User: The target is the UPF0225 protein CGZ93_14680: METSPECPCGGGTYADCCGPLLDGVRLAERAEELMRSRYTAFAVGDARHLLRTWHPRTRPESVSVDGIEWTGLEIVDTVAGTPGDEEGVVEFLAQHRIDGRPGTLHERSRFARRAGRWLYLDGAG

The starting design is a 67-residue minibinder: QEETLTFNLKEALFFYMILKLANGEGEYPYGKMTKKEFRKLKRKALKFFKDRPKIVEAFEKVEKELQ

Folding the sequences together gives this model.
């Protein structure tokens, strides 16, 4: 019996955390859950998940995820983004190494629900 | 002491595209960064990567396209 690997986002095993979202088996119920799945998509190189979870108003034409070693995720704060909300904010720190050098992705990311789906909108600053 | 490079998502995605160009891996796919934002990204990144000529060249190539 094979076991699921740990989810890159740190929220448990992949099968119990981000896997179902990346596989399209279910939708995120909270903005934080969507944000974690997007981090995992970066870590495993799933550009399709990133684009389909991007709000159409802000979606880039494409996204490149190659060449980055993701080494950790910390959720710093959340504002709203619960199942009953239409908007949410998730602030996070994502650690990575680029060309052997450590770096940090830091953002307060805005999320909006559209037709029952949480989508990444943009950074709030 | 070590200064670390910190990006928001928009900066990170654009920088990842820069790395791809520096490695000869195709076209520039990302287009929503203003000239002002790009110059900030370039200054920030080259503090850490100015010893990498292919990365510097990639930034300069993209900057020329934004002109």

Where do they meet?

Expert: All structures and binding outcomes here are model predictions, with no experimental measurement behind them. Binder L5 and F7 pair their backbone with the target strand carrying T104 and H106. The binder's first helix lays L9, L13, F15, Y16 and L19 across a hydrophobic target surface that includes F42, W54, V63, I68, I98, L105 and Y120. Its second helix and the following loop meet the target's charged D99 and R101.

User: What does Y30L+R52H do?

Expert: Predicted affinity falls sharply. Both are binder loop positions: Y30 rests on target P60, while R52 forms a salt bridge with target D99, near the like-charged R101. A mostly neutral histidine would probably weaken that bridge, but the variant has no reliable pose, and neither mutation can be blamed alone.

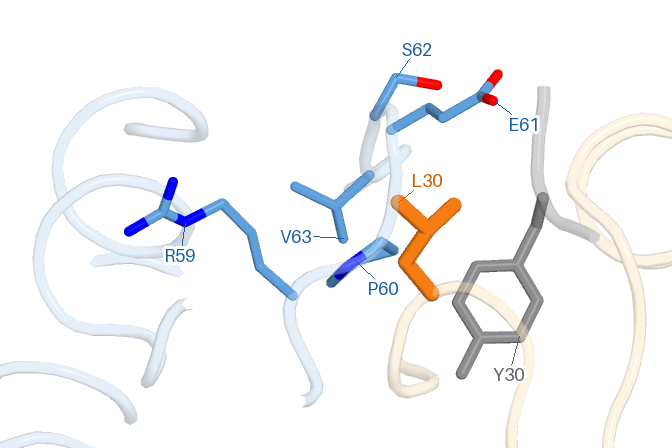
Y30L overlaid on the parent's pose near target P60 and E61, with the old side chain gray, the new one orange and target residues blue. Here and below, any dashes link polar atoms that lie close in one sampled model; the text goes by what most predictions agree on, which may be fewer bonds.

User: And L9K?

Expert: It is predicted to be very harmful. Binder L9, in the first helix, nestles among target F42, W54, L105 and Y120, and its backbone hydrogen-bonds to E107. The lysine variant cannot be placed with confidence, plausibly because burying a charge among those rings is costly.

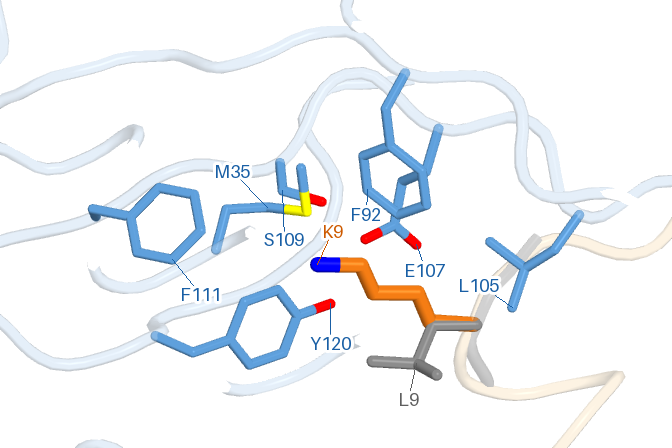
L9K overlaid on the parent's pose, with target F92, L105, E107 and Y120.

User: How does N8L fare?

Expert: The predicted effect is strongly negative. N8, in the loop before the binder's first helix, only grazes target L105, H106 and E107, and the variant's placement is uncertain. Such light contacts do not explain the loss, though asparagine may help shape the start of the helix.

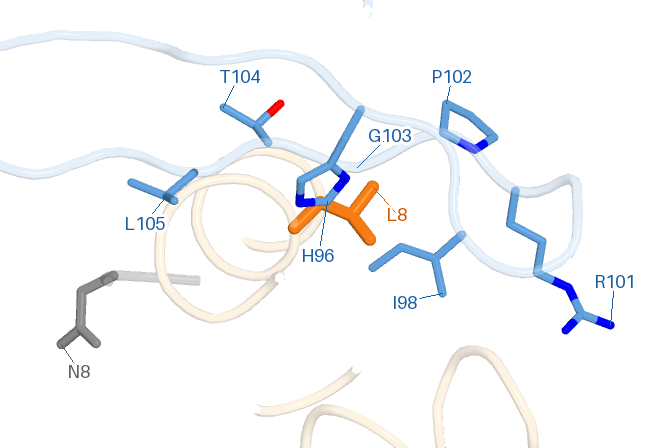
N8L superimposed on the parent's pose, with target H96, I98, T104 and L105.

User: What about F7V+L9R?

Expert: Predicted affinity is far lower, and no dependable pose emerges. In the parent sequence, binder loop residue F7 makes backbone hydrogen bonds with target T104 and H106, which valine could in principle keep. Arginine brings a charge to L9's hydrophobic site, making it a likely culprit, though F7V may contribute.

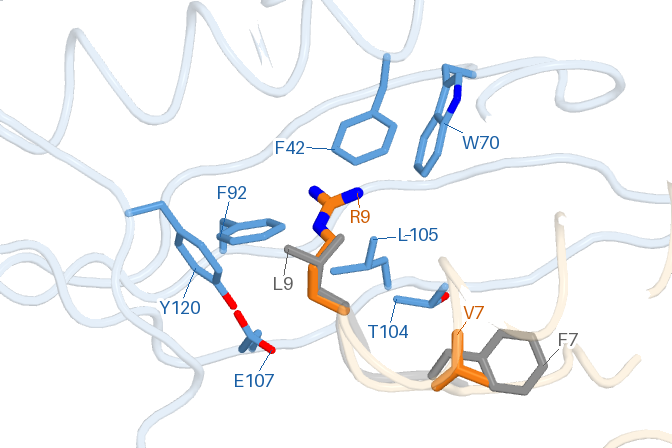
F7V+L9R laid onto the parent's pose, with target F42, T104, L105 and Y120.

User: What happens with A12L+K32E?

Expert: Predicted affinity rises greatly, and this variant becomes the parent sequence. In the binder's first helix, A12 scarcely reaches target L105, whereas leucine packs against W70, H96 and L105. Binder loop residue K32 only brushes target T58 and R59, and glutamate there finds no lasting partner. Binder Y30 also leaves target P60. Filling hydrophobic space at position 12 is the likeliest explanation, although the mutations are not tested separately.

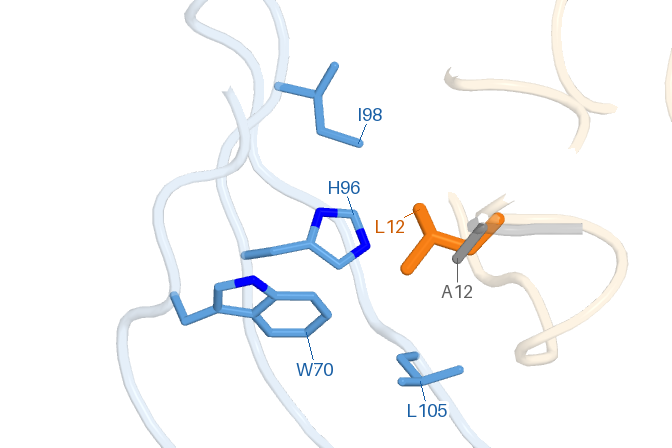
A12L beside target W70, H96, I98 and L105.

User: On that parent, what does N8T+Y16K do?

Expert: The pair is predicted to be harmful. Binder Y16, in the first helix, lies against target S64, G67 and I68. Lysine still touches S64 and I68 and adds hydrogen bonds to S64 and the D66 backbone. Binder position 8 shifts from target E107 to A124. Meanwhile binder L12 loses target H96 and L105, although binder L13 gains target F42. The new polar bonds may not repay the lost packing.

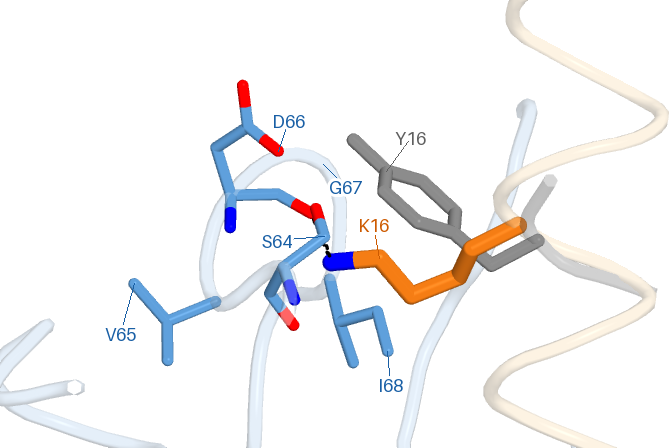
Y16K beside the target loop from S64 to I68.

User: And L9P?

Expert: Predicted affinity falls steeply, with no trustworthy placement of the binder. Proline lacks both leucine's reach toward target F42 and W54 and a backbone NH, so it could sacrifice the packing and the hydrogen bond to target E107 together.

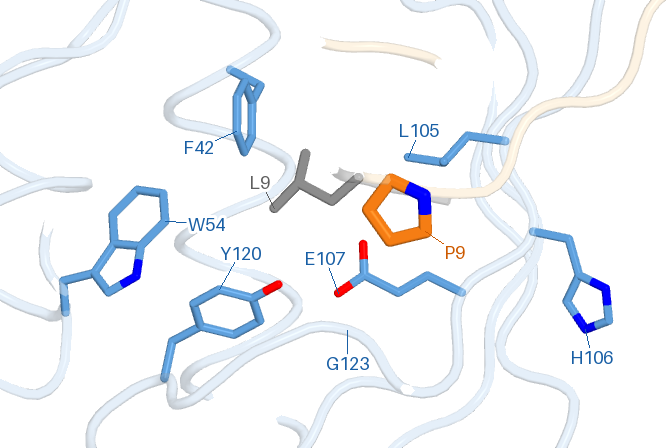
L9P with target F42, W54, L105, E107 and Y120.

User: How does Y16L compare?

Expert: It is predicted to be helpful and is carried forward. Leucine keeps target I68 while giving up tyrosine's contacts with S64 and G67. Elsewhere, binder L13 gains target F42 and binder F49 gains target D99, while binder L12 loses target H96 and binder K20 loses its hydrogen bond to target S64. A compact hydrophobic side chain may let the helix settle more comfortably against this loop.

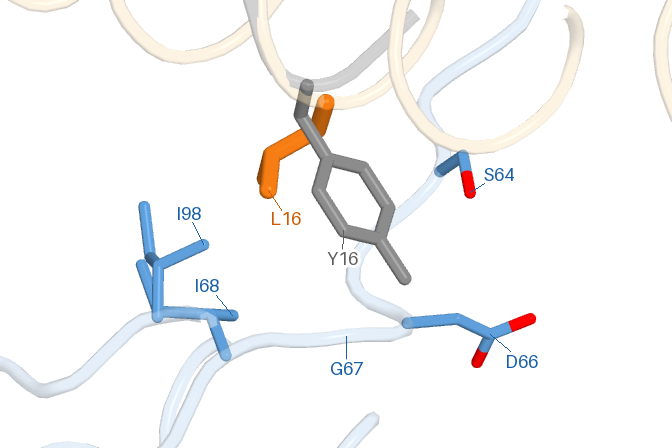
Y16L with target S64, G67, I68 and I98.

User: What about L12Y?

Expert: The predicted effect is negative, and large. Binder L12 now sits against target I68, W70 and L105. Tyrosine keeps these and adds H96 and I98, but binder L9 loses target L105 and binder F49 loses target D99. The ring may be too bulky, or its hydroxyl awkward to bury. Touching more residues need not mean fitting better.

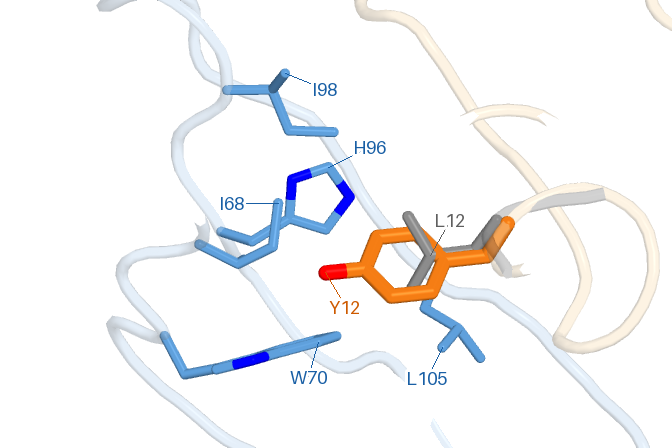
L12Y among target I68, W70, H96, I98 and L105.

User: What does F49G do?

Expert: Predicted affinity is lower. F49, in the binder's second helix, covers target I98, D99 and R101, while glycine hardly reaches R101. The salt bridge from binder D51 to target R101 also disappears. Binder L12 and L16 pick up target H96 and I98, respectively, apparently too little to replace the ring. Glycine may also loosen the helix.

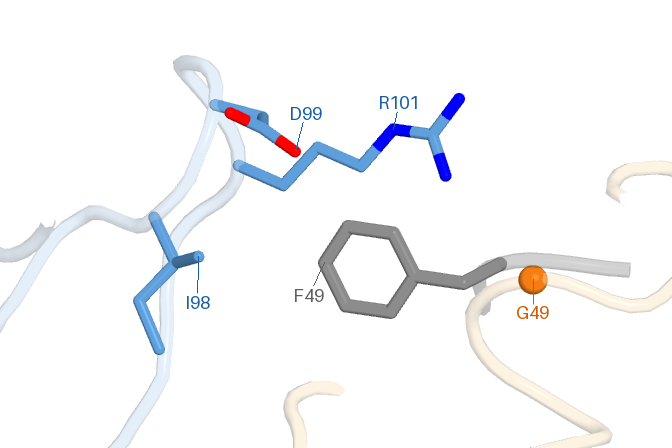
F49G beside target I98, D99 and R101.

User: And N8T+P29D?

Expert: Together they have a negative predicted effect. Threonine at binder position 8 skims target L105, H106 and E107, much as asparagine does. Binder loop residue P29 has no stable target contact, but aspartate there lies near target E61. Repulsion between the acids could be responsible, as could a change in either binder loop's shape.

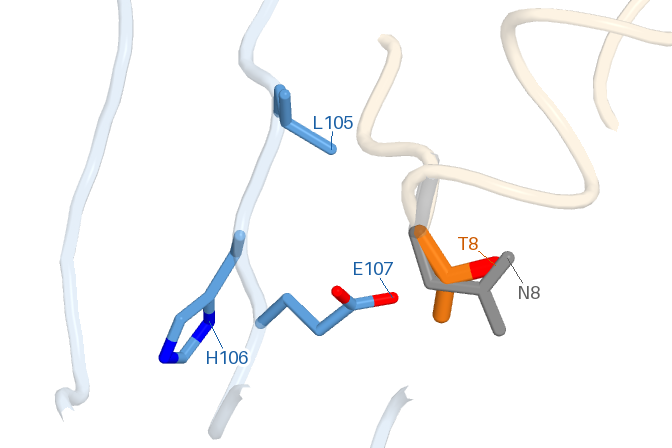
N8T beside target L105, H106 and E107.

User: How does L16Y+F48W fare?

Expert: Predicted affinity falls. Binder L16 rests on target I68, and tyrosine spreads onto S64, V65 and D66 as well. In the binder's second helix, position 48 keeps its backbone hydrogen bond to target R101 with either side chain. The result agrees with the earlier preference for leucine at 16, though a cost from F48W cannot be excluded.

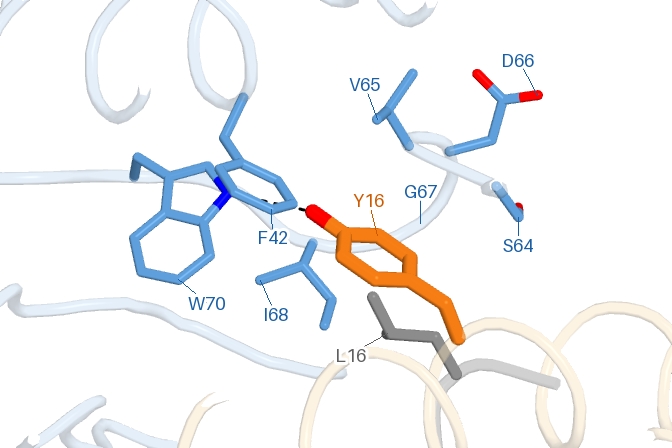
L16Y with target S64, V65, D66 and I68.

User: What about N8M+K20Y?

Expert: This combination is predicted to be highly harmful, leaving no credible pose. Binder N8 lightly touches the target strand around H106, and K20, in the binder's first helix, is only just in reach of target S64 and D66. Tyrosine removes a positive charge near that aspartate, and methionine resembles the earlier N8L, but these faint contacts cannot settle the cause.

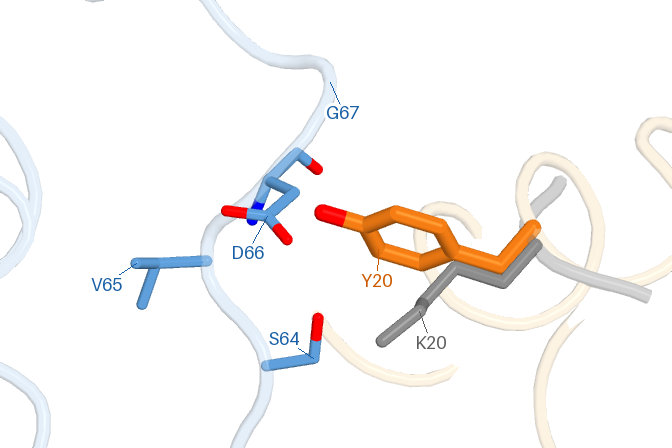
K20Y overlaid on the parent's pose, with target S64, V65, D66 and G67.

User: What happens with L5I+F49W?

Expert: Predicted affinity is higher, and both mutations join the parent sequence. Binder loop position 5 keeps its backbone pairing with target T104. Tryptophan at binder position 49 retains the packing against target I98, D99 and R101 and adds a hydrogen bond to D99. Binder T4 and F7 also gain target P102 and H96, respectively. A ring bearing an NH donor seems well suited to this partly charged patch, but the gain belongs to the pair.

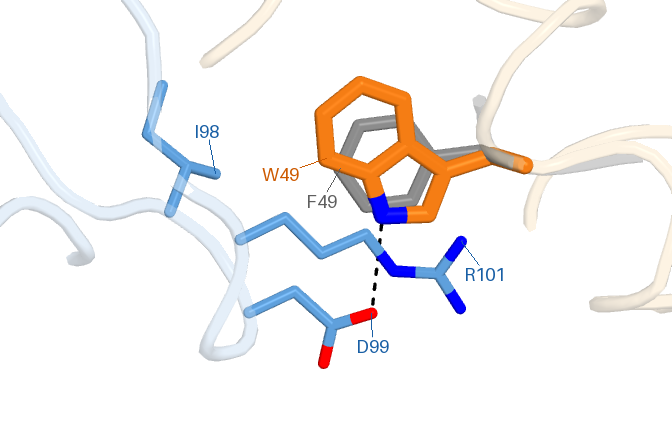
F49W beside target I98, D99 and R101.

User: What does L9K do in this background?

Expert: Its predicted effect is negative, though less severe than in the starting design. Lysine lies against target E107 and hydrogen-bonds to Y120, but gives up leucine's packing with F42, W54, L105 and Y120. Binder L13 also loses target F42 and V63. The improved interface may hold the binder in place, yet a polar bond seems a poor trade for hydrophobic burial.

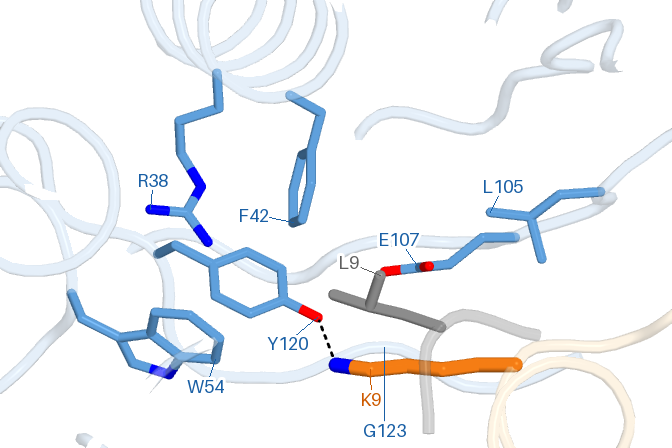
L9K with target F42, W54, L105, E107 and Y120.

User: And R52F?

Expert: It is predicted to be harmless but no real help, so the parent sequence keeps R52. Phenylalanine in this binder loop gives up the salt bridge to target D99 and only grazes R101. Binder W49 loses its hydrogen bond to target D99, and binder F7 loses target H96. Relief from repulsion between the two arginines may offset those losses.

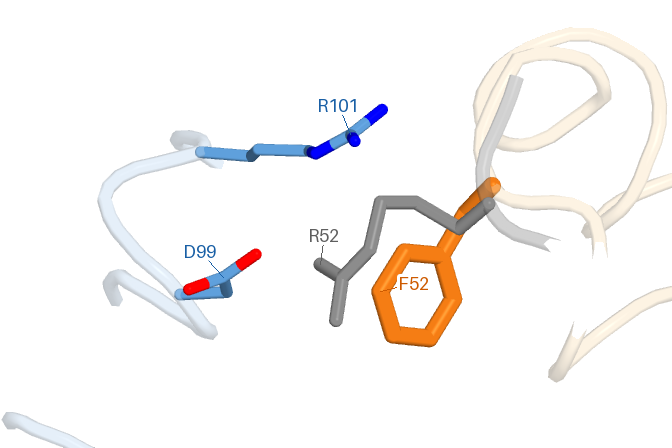
R52F beside target D99 and R101.

User: How about N8Y+L9N?

Expert: Predicted affinity is much lower, and the binder's position is unresolved. Tyrosine replaces binder N8, with its slight contacts around target H106, while a polar asparagine replaces the leucine facing target F42, W54, L105 and Y120. Given the single mutations at these positions, either change could account for the loss.

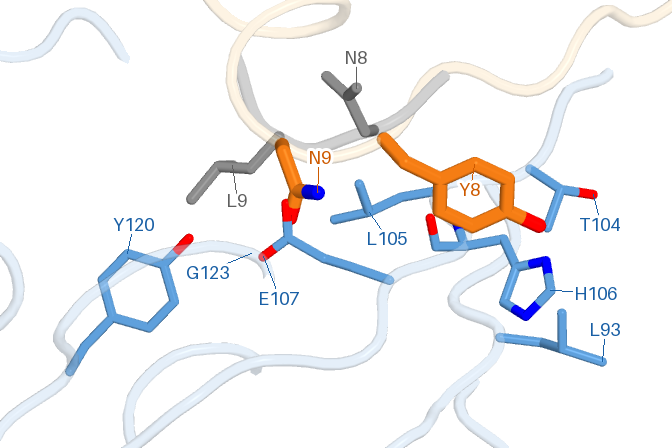
N8Y+L9N laid onto the parent's pose, with target L105, H106, E107 and Y120.

User: Which variant is best overall?

Expert: The one carrying L5I+A12L+Y16L+K32E+F49W, with a confidently modelled interface and far higher predicted affinity than the start: QEETITFNLKELLFFLMILKLANGEGEYPYGEMTKKEFRKLKRKALKFWKDRPKIVEAFEKVEKELQ

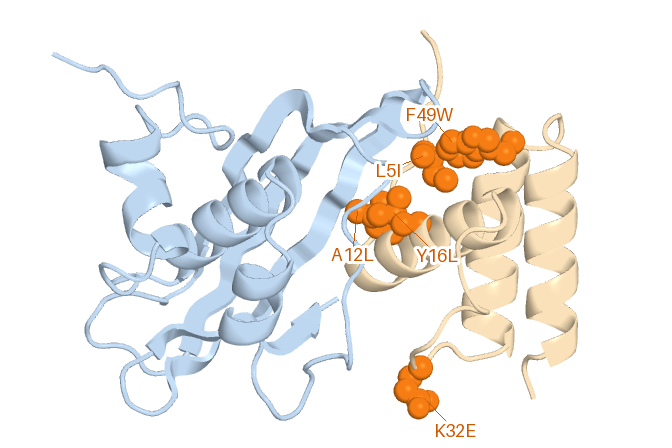
The whole final complex, with the target pale blue, the binder pale orange and side chains that differ from the start as orange spheres.

User: So what does this target want from a binder?

Expert: The predictions favor a row of leucines on the binder's first helix: L9 against target F42, W54, L105 and Y120, L12 against target I68, W70 and L105, and L16 against target I68 and I98. Binder L13 and F15 extend that hydrophobic face, and K20 borders it with a salt bridge to target D66. Binder positions 5 and 7 pair through their backbone with the target strand, and asparagine is preferred at 8 despite its slight contact.

At target I98, D99 and R101, the predictions favor an aromatic residue at binder position 49, tryptophan in the best variant, with binder D51 bridging to target R101. Binder position 52 tolerates phenylalanine as well as arginine. The choices to avoid are lysine or proline at 9, and probably other polar residues there, leucine at 8, tyrosine at 12 or 16, and glycine at 49.